The target is ATP synthase mitochondrial F1 complex assembly factor 1, from Mesangiospermae.

Target sequence: VWEGYHLGRGHIGVSIKAKLYRLLEQRSATCPYFVIPLWRGSGYTTMFMQVQLPHMIFTGLEDYKARGTQASPYYTITHFTEFAETKDTVLVRGDVVFTSKLTDAEAKCLLVTAHSFYLNDVRYKLVERFNKETHDFEFKDVLQALEMPSM

Starting minibinder: MSKFYESLDEKEKELYDKVVEILKKYEKEEDYEEKAFKELLEIIDKDMDEKTFLRALAIFFRARREFFLNN

Structure prediction before any mutation:
């Protein structure tokens, strides 16, 4: 029900188990930054992700380079935890800020991808590398983890 | 020196040190992050490739975290 229906344009809904949200909290507390490709036909653009739970904020990397903290996010994810204890469920909503810039399918993909980097143990190693071992970080490894062609 | 700092090459260590210097300049201001990042952007090459920029970005946020953990 939640996943299949949201009022208004640009809303994407999913849910996760409470234990997965707690893992997300634990991991994002020390590694709140990452970079994710957004596929655009024959190539990709790079999104800068900032995790500030209950929110995840996505900004175009080039926009962030140009404007820093003044860059407007393209997309935000919000987690709602009021049912975590009683229903073992955290509701998740993706909000597209620029609907002309991001389709619903792209927004769903970003949400799933963002969670996978924090909740999949192998993928999380890349997040740790970006935040903790930055000299060893290579964006091509992110592309490979998503099974995207290396350019 | 932190394990993160020790993993950096010479130019990256110089950048880390500069970020710490900038953070000290603004540390008591509510908008310190905005001011510090803008100053960082002024000292780095805006035409730098994406790989170099990603490393600078990561260095900025890690230096900020370590700076405030030590204060």
């Amino acid at each position: 029900v939640w996943e299949g229906y949201h009022l208004g344009r640009g809303h994407i809904g999913v849910s996760i188990k409470a234990k997965l949200y707690r893992l997300l909290e634990q991991r994002s507390a020390t590694c709140p930054y990452f970079v994710i490709p957004l596929w655009r036909g024959s190539g990709y653009t790079t999104m800068f992700m900032q995790v500030q739970l209950p929110h995840m904020i996505f900004t175009g990397l080039e926009d962030y380079k140009a404007r820093g903290t003044q860059a407007s996010p393209y997309y935000t994810i919000t987690h709602f935890t009021e049912f975590a204890e009683t229903k073992d469920t955290v509701l998740v909503r993706g909000d597209v800020v620029f609907t002309s810039k991001l389709t619903d399918a792209e927004a769903k993909c970003l949400l799933v991808t963002a969670h996978s980097f924090y909740l999949n143990d192998v993928r999380y190693k890349l997040v740790e590398r970006f935040n903790k071992e930055t000299h060893d970080f290579e964006f091509k490894d992110v592309l490979q983890a998503l099974e995207m062609p290396s350019m | 020196m932190s394990k993160f700092y020790e993993s950096l090459d010479e130019k990256e260590k110089e950048l880390y040190d500069k970020v710490v210097e900038i953070l000290k300049k603004y540390e008591k201001e509510e908008d310190y992050e905005e001011k510090a990042f803008k100053e960082l952007l002024e000292i780095i090459d805006k035409d730098m490739d994406e790989k170099t920029f990603l490393r600078a970005l990561a260095i900025f946020f890690r230096a900020r975290r370590e700076f405030f953990l030590n204060n």

All structures and binding outcomes here are computed predictions, not measurements.

Step 1 is Arg64→Lys, in the binder's third helix, where the arginine hydrogen-bonds to target Tyr33. How does this variant fare against the starting design?

Prediction: It fares far better and becomes the working design. The lysine only grazes Tyr33, while binder Arg55 gains a hydrogen bond to target His135 and binder Arg62 loses one to the backbone of target Asn131. These contacts do not explain so large a gain.

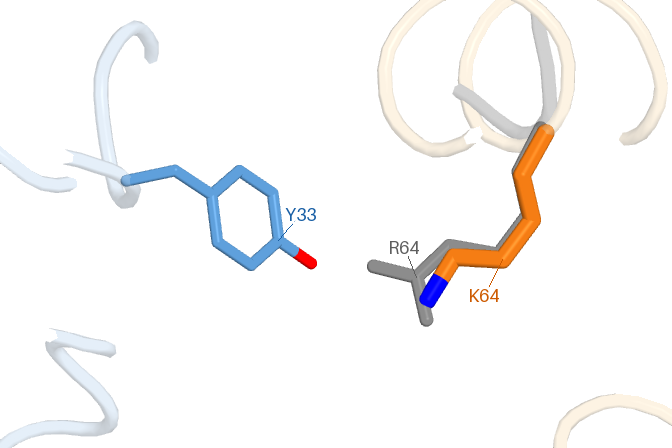
Arg64→Lys beside target Tyr33, with the old side chain gray, the new one orange and the target blue. These views use one predicted model apiece and draw its polar contacts as dashes; the text goes by what most predictions agree on, which may be fewer bonds.

Step 2 combines Leu54→Phe and Phe61→Ile in the third helix. The leucine rests against target Val35, Leu61 and Phe139, the phenylalanine against target Tyr33 and Phe48. Is the target held more firmly?

Prediction: No, far less firmly. No reliable binding pose emerges. Crowding at position 54 or poor helical packing by the β-branched isoleucine could be responsible.

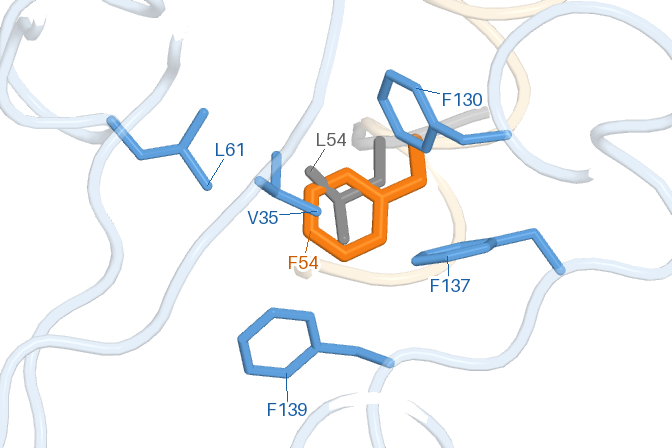
Leu54→Phe among target Val35, Leu61, Phe130, Phe137 and Phe139.

Step 3 makes Phe4→Met and Met48→Thr in loops, plus Arg62→Tyr in the third helix. Respectively, the old residues contact target Lys132 and Thr134, form a backbone hydrogen bond to target Lys65, and brush target Asn131 and Lys132. Are these mutations worth keeping?

Prediction: Yes, binding improves, and all three carry forward. Their contacts are unchanged, and binder Glu50 now lies near the like-charged target Glu62, so the benefit has no evident source.

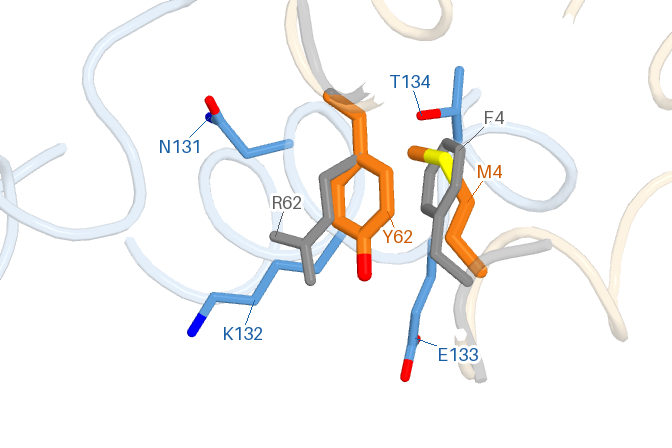
Phe4→Met and Arg62→Tyr near target Asn131 through Thr134.

Step 4 makes Glu50→Asp, Ala58→Ile and Arg65→Tyr along the third helix. The glutamate hydrogen-bonds to target Thr46, the alanine sits against target Phe130 and Thr134, and the arginine hydrogen-bonds to the backbone of target Thr30. How does this compare with the working design?

Prediction: It fares far worse, with no dependable pose. Isoleucine may overfill the alanine's space, though no mutation is isolated.

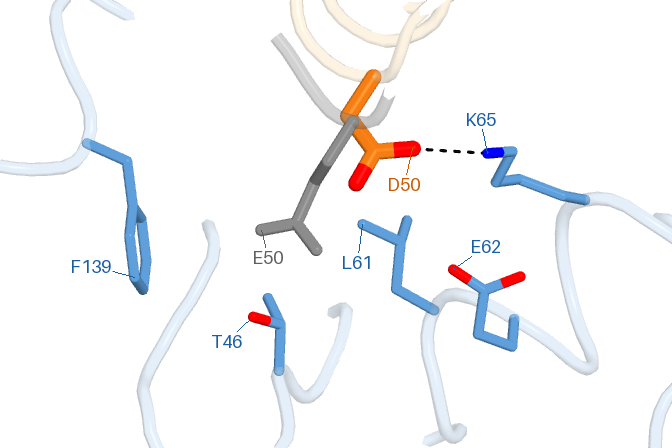
Glu50→Asp near target Thr46, Leu61 and Glu62.

Step 5, Phe53→Glu, replaces a third-helix ring lying against target Leu61 and Lys65. Does the grip tighten?

Prediction: No, it loosens. The glutamate forms a salt bridge with Lys65 but approaches target Glu62, and binder Glu50 loses its contacts. The new ion pair probably cannot offset lost nonpolar packing and charge repulsion.

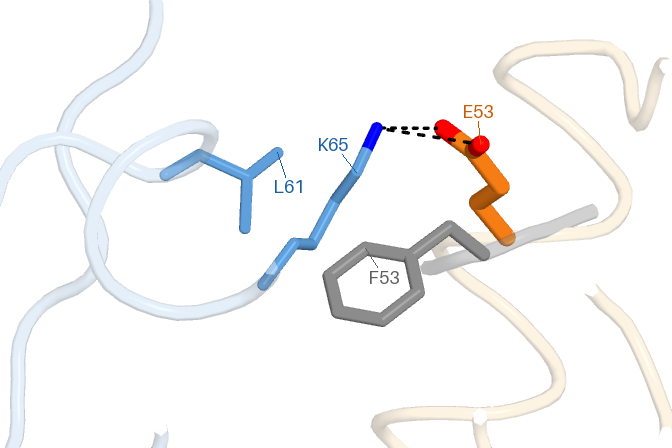
Phe53→Glu beside target Leu61 and Lys65.

Step 6 pairs Glu34→Thr with Phe61→Pro. The second-helix glutamate hydrogen-bonds to target Gln70, and the ring meets target Tyr33, Phe48 and Tyr64. Should the pair be adopted?

Prediction: No, binding declines sharply, and the binder's placement is uncertain. Proline likely disturbs the helix while removing the ring's packing, although threonine may contribute.

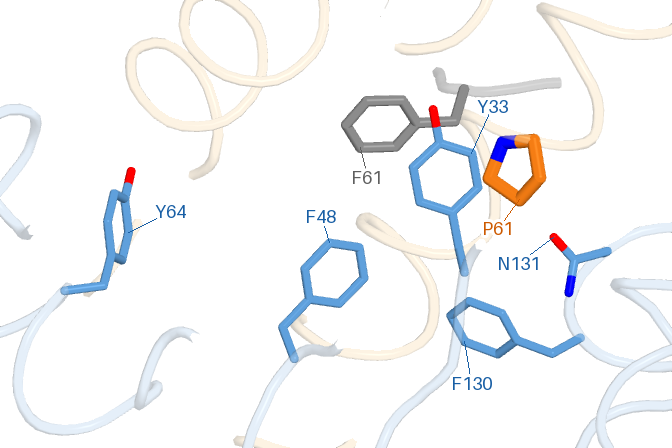
Phe61→Pro facing target Tyr33, Phe48 and Tyr64.

Step 7 makes Glu33→Asn, where the second helix touches target Thr69, and Phe53→Lys, where the ring contacts target Leu61 and Lys65. How does the variant fare?

Prediction: Far worse, without a convincing pose. A positive charge beside target Lys65 is a plausible cause, but the two mutations cannot be separated.

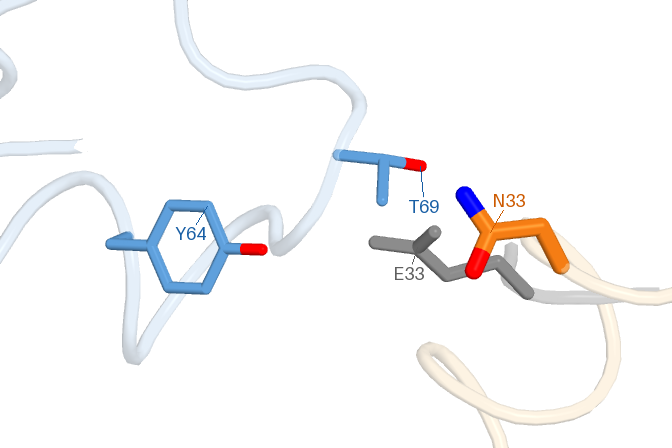
Glu33→Asn near target Tyr64 and Thr69, with the variant overlaid on the earlier pose.

Step 8 combines Glu50→Asp, Arg55→Ala and Arg65→Ala. The old residues hydrogen-bond to target Thr46, His135 and the Thr30 backbone, respectively, and binder Arg55 also forms a salt bridge with target Glu138. Is binding firmer?

Prediction: No, it is much weaker, and no trustworthy pose appears. The shorter side chains probably cannot maintain these polar links.

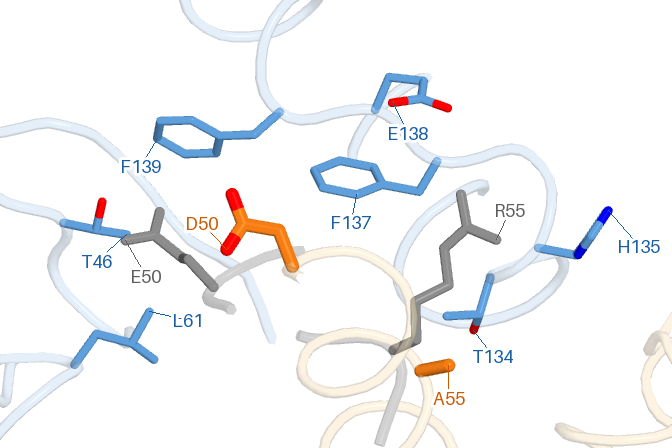
Glu50→Asp and Arg55→Ala overlaid on the earlier pose, near target Thr46, His135 and Glu138.

Step 9 makes Met4→Leu, Glu12→Arg and Leu54→Tyr. The methionine touches target Lys132 and Thr134, the first-helix glutamate hydrogen-bonds to target His135, and Leu54 nestles among target Val35, Leu61 and Phe139. Is this set worth keeping?

Prediction: No, binding declines greatly. The new leucine meets target Glu133 and His135, and the arginine only skims the target. The tyrosine contacts target Phe137 and Phe139, hydrogen-bonding to the latter's backbone, while binder Lys51 loses its salt bridge to target Glu138. Tyrosine may be too large for this site, though its effect is not isolated.

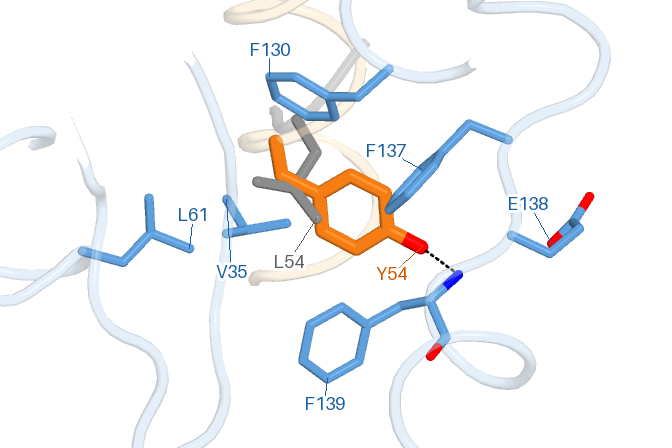
Leu54→Tyr among target Val35, Leu61, Phe137 and Phe139.

Step 10 pairs Met4→Asp with Glu33→Tyr. The methionine lies against target Lys132 and Thr134, the glutamate against target Thr69. How does this compare with the working design?

Prediction: It fares worse. The tyrosine keeps the Thr69 contact and hydrogen-bonds to target Tyr64, but the aspartate scarcely reaches the target, and binder Asp9 and Glu12 stop packing against target His135. Those losses may outweigh the new bond.

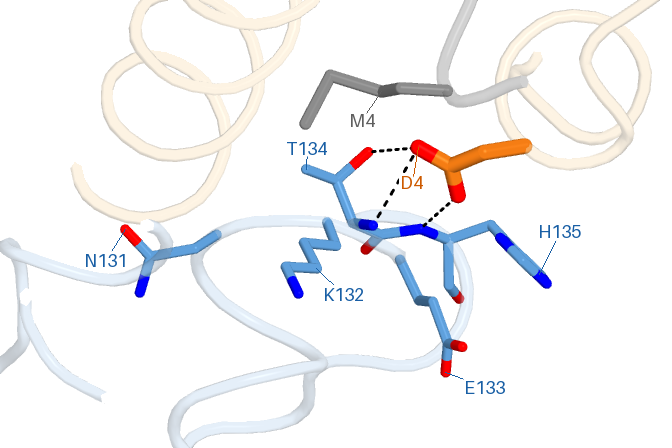
Met4→Asp near target Asn131 through His135.

Step 11 is Phe53→Pro, again at the ring contacting target Leu61 and Lys65. Is the target bound more tightly?

Prediction: No, far less tightly, with no reliable pose. Proline lacks the backbone hydrogen-bond donor that helices use, so it may distort the third helix as well as sacrifice packing.

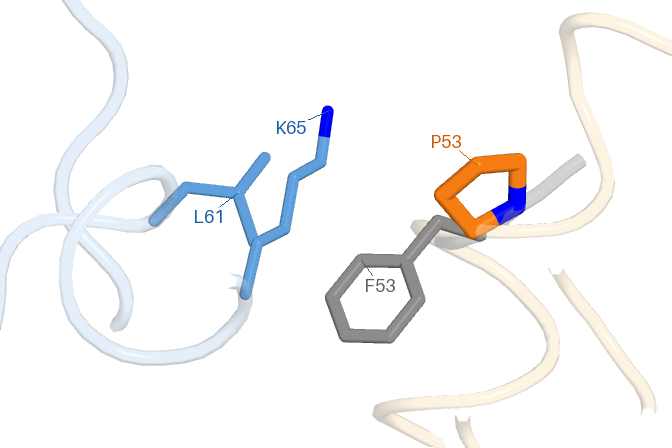
Phe53→Pro beside target Leu61 and Lys65.

Step 12 combines Leu41→Glu, Ala58→Ser and Phe61→Val. The second-helix leucine touches target Lys65, the alanine target Phe130 and Thr134, and the ring target Tyr33, Phe48 and Tyr64. Would adopting these help?

Prediction: No, binding falls steeply. The serine hydrogen-bonds to Thr134 and the Phe130 backbone, but the glutamate makes only glancing contact. The valine meets target Tyr33 and Asn131 and leaves Phe48 and Tyr64. Reduced hydrophobic packing is a likely cost.

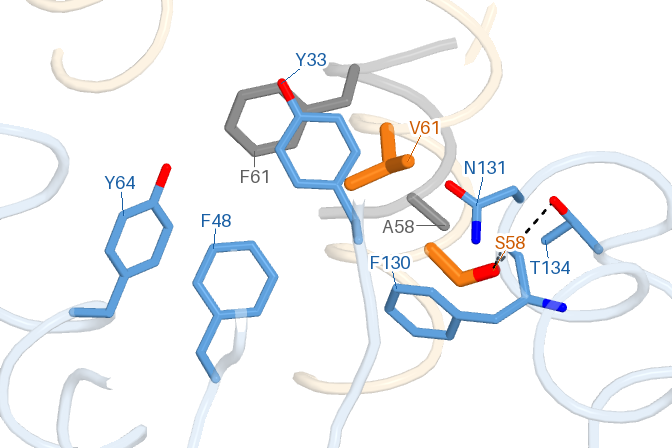
Phe61→Val and Ala58→Ser near target Tyr33, Phe48, Phe130 and Thr134.

Step 13, Leu57→Lys, changes a third-helix residue seated against target Phe48 and Tyr64. How does it fare?

Prediction: Far worse, and the complex cannot be placed with confidence. This aromatic patch probably offers little compensation for burying a charge.

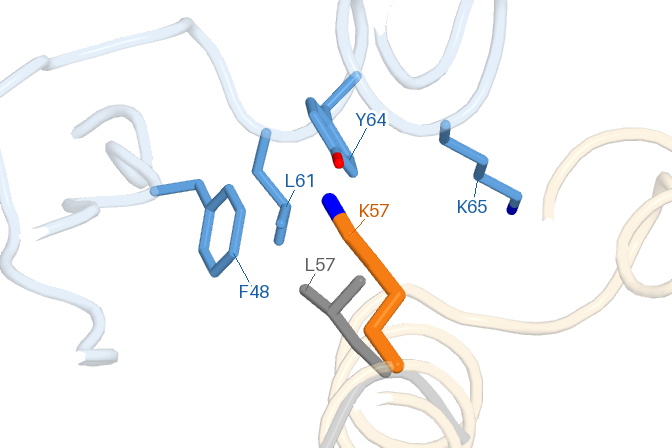
Leu57→Lys overlaid on the earlier pose, near target Phe48, Leu61, Tyr64 and Lys65.

Step 14 pairs Phe61→Leu with Tyr62→Gly. The phenylalanine contacts target Tyr33, Phe48 and Tyr64, while the tyrosine just brushes target Asn131 and Lys132. Is the hold firmer?

Prediction: Yes, and both mutations join the working design. The leucine retains Tyr33 and Phe48, the glycine grazes Asn131, and binder Arg55 loses one hydrogen bond to target His135. Leucine suits helices better than isoleucine, valine or proline, which may be why it is tolerated, but the contacts do not explain the pair's gain.

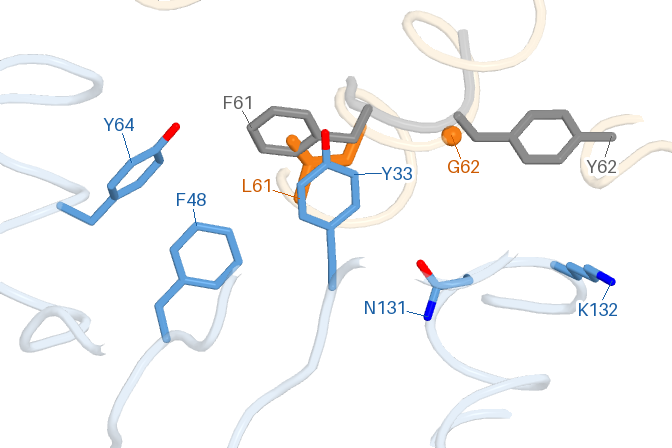
Phe61→Leu and Tyr62→Gly near target Tyr33, Phe48, Tyr64, Asn131 and Lys132.

Step 15 makes Phe53→Tyr and Arg65→Tyr. The phenylalanine rests on target Leu61 and Lys65, and the arginine hydrogen-bonds to the backbone of target Ala29 and Thr30. Are these worth keeping?

Prediction: No, binding declines sharply. The pose shifts, with binder Tyr53 keeping the old partners but binder Tyr65 moving to target Lys132. Binder Asp9 and Glu12 leave target His135. Losing the arginine's backbone bonds seems the likelier cause.

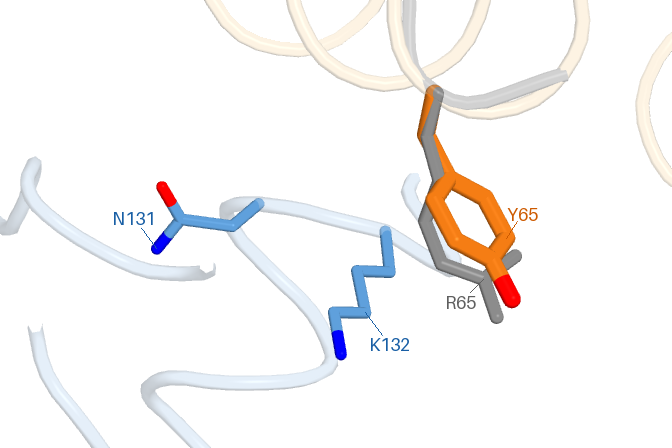
Arg65→Tyr near target Asn131 and Lys132, with the old binder overlaid on the new pose.

Step 16, Leu8→Pro, alters a loop residue lightly touching target Thr134 and His135. How does it compare with the working design?

Prediction: It fares far worse. The proline makes no consistent target contact. So small a contact loss hardly explains the result, and altered loop geometry may matter more.

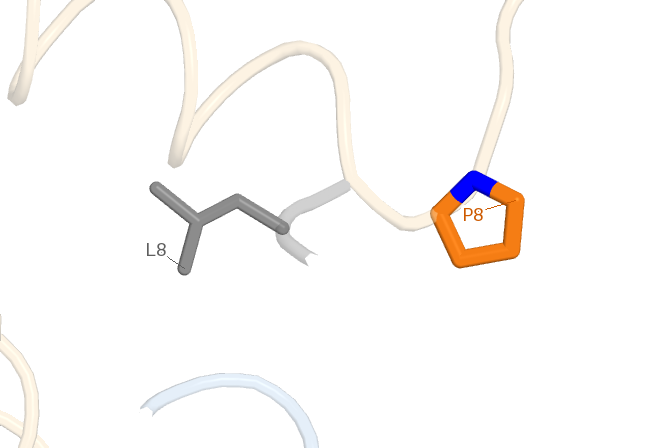
Leu8→Pro, with the old binder overlaid on the new pose and no target residue near enough to draw.

The best design comes from step 14 and is predicted to bind far better than the start, with a confidently modelled interface. It carries Phe4→Met, Met48→Thr, Phe61→Leu, Arg62→Gly and Arg64→Lys.

Final sequence: MSKMYESLDEKEKELYDKVVEILKKYEKEEDYEEKAFKELLEIIDKDTDEKTFLRALAIFLGAKREFFLNN

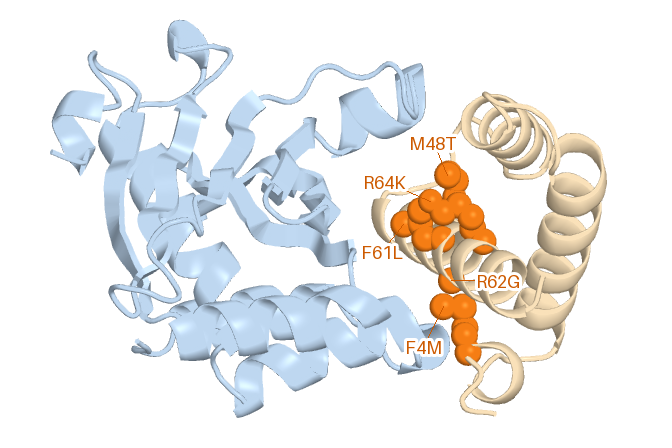
The final complex, with the target pale blue, the binder pale orange and side chains that differ from the start as orange spheres.

For this target, the predictions favor a binder whose third helix presents a nonpolar face. Binder Phe53 and Leu54 cover target Leu61, binder Leu57 and Leu61 engage the aromatic patch around target Phe48, and the small binder Ala58 fits against target Phe130 and Thr134. Single mutations support positions 53 and 57, while the evidence for the others comes from combinations.

Around that face, they favor long polar side chains: binder Glu50 for target Thr46, binder Lys51 and Arg55 for target Glu138, and binder Arg65 for the target backbone at Ala29 and Thr30. Lysine is preferred to arginine at binder position 64, beside target Tyr33. Binder Glu12 and Glu34 add hydrogen bonds to target His135 and Gln70.

The predictions argue against charge at binder positions 53 and 57 and proline at 8 and 53. More tentatively, they disfavor extra bulk at 54 or 58, proline or β-branching at 61, and replacing the arginines at 55 and 65.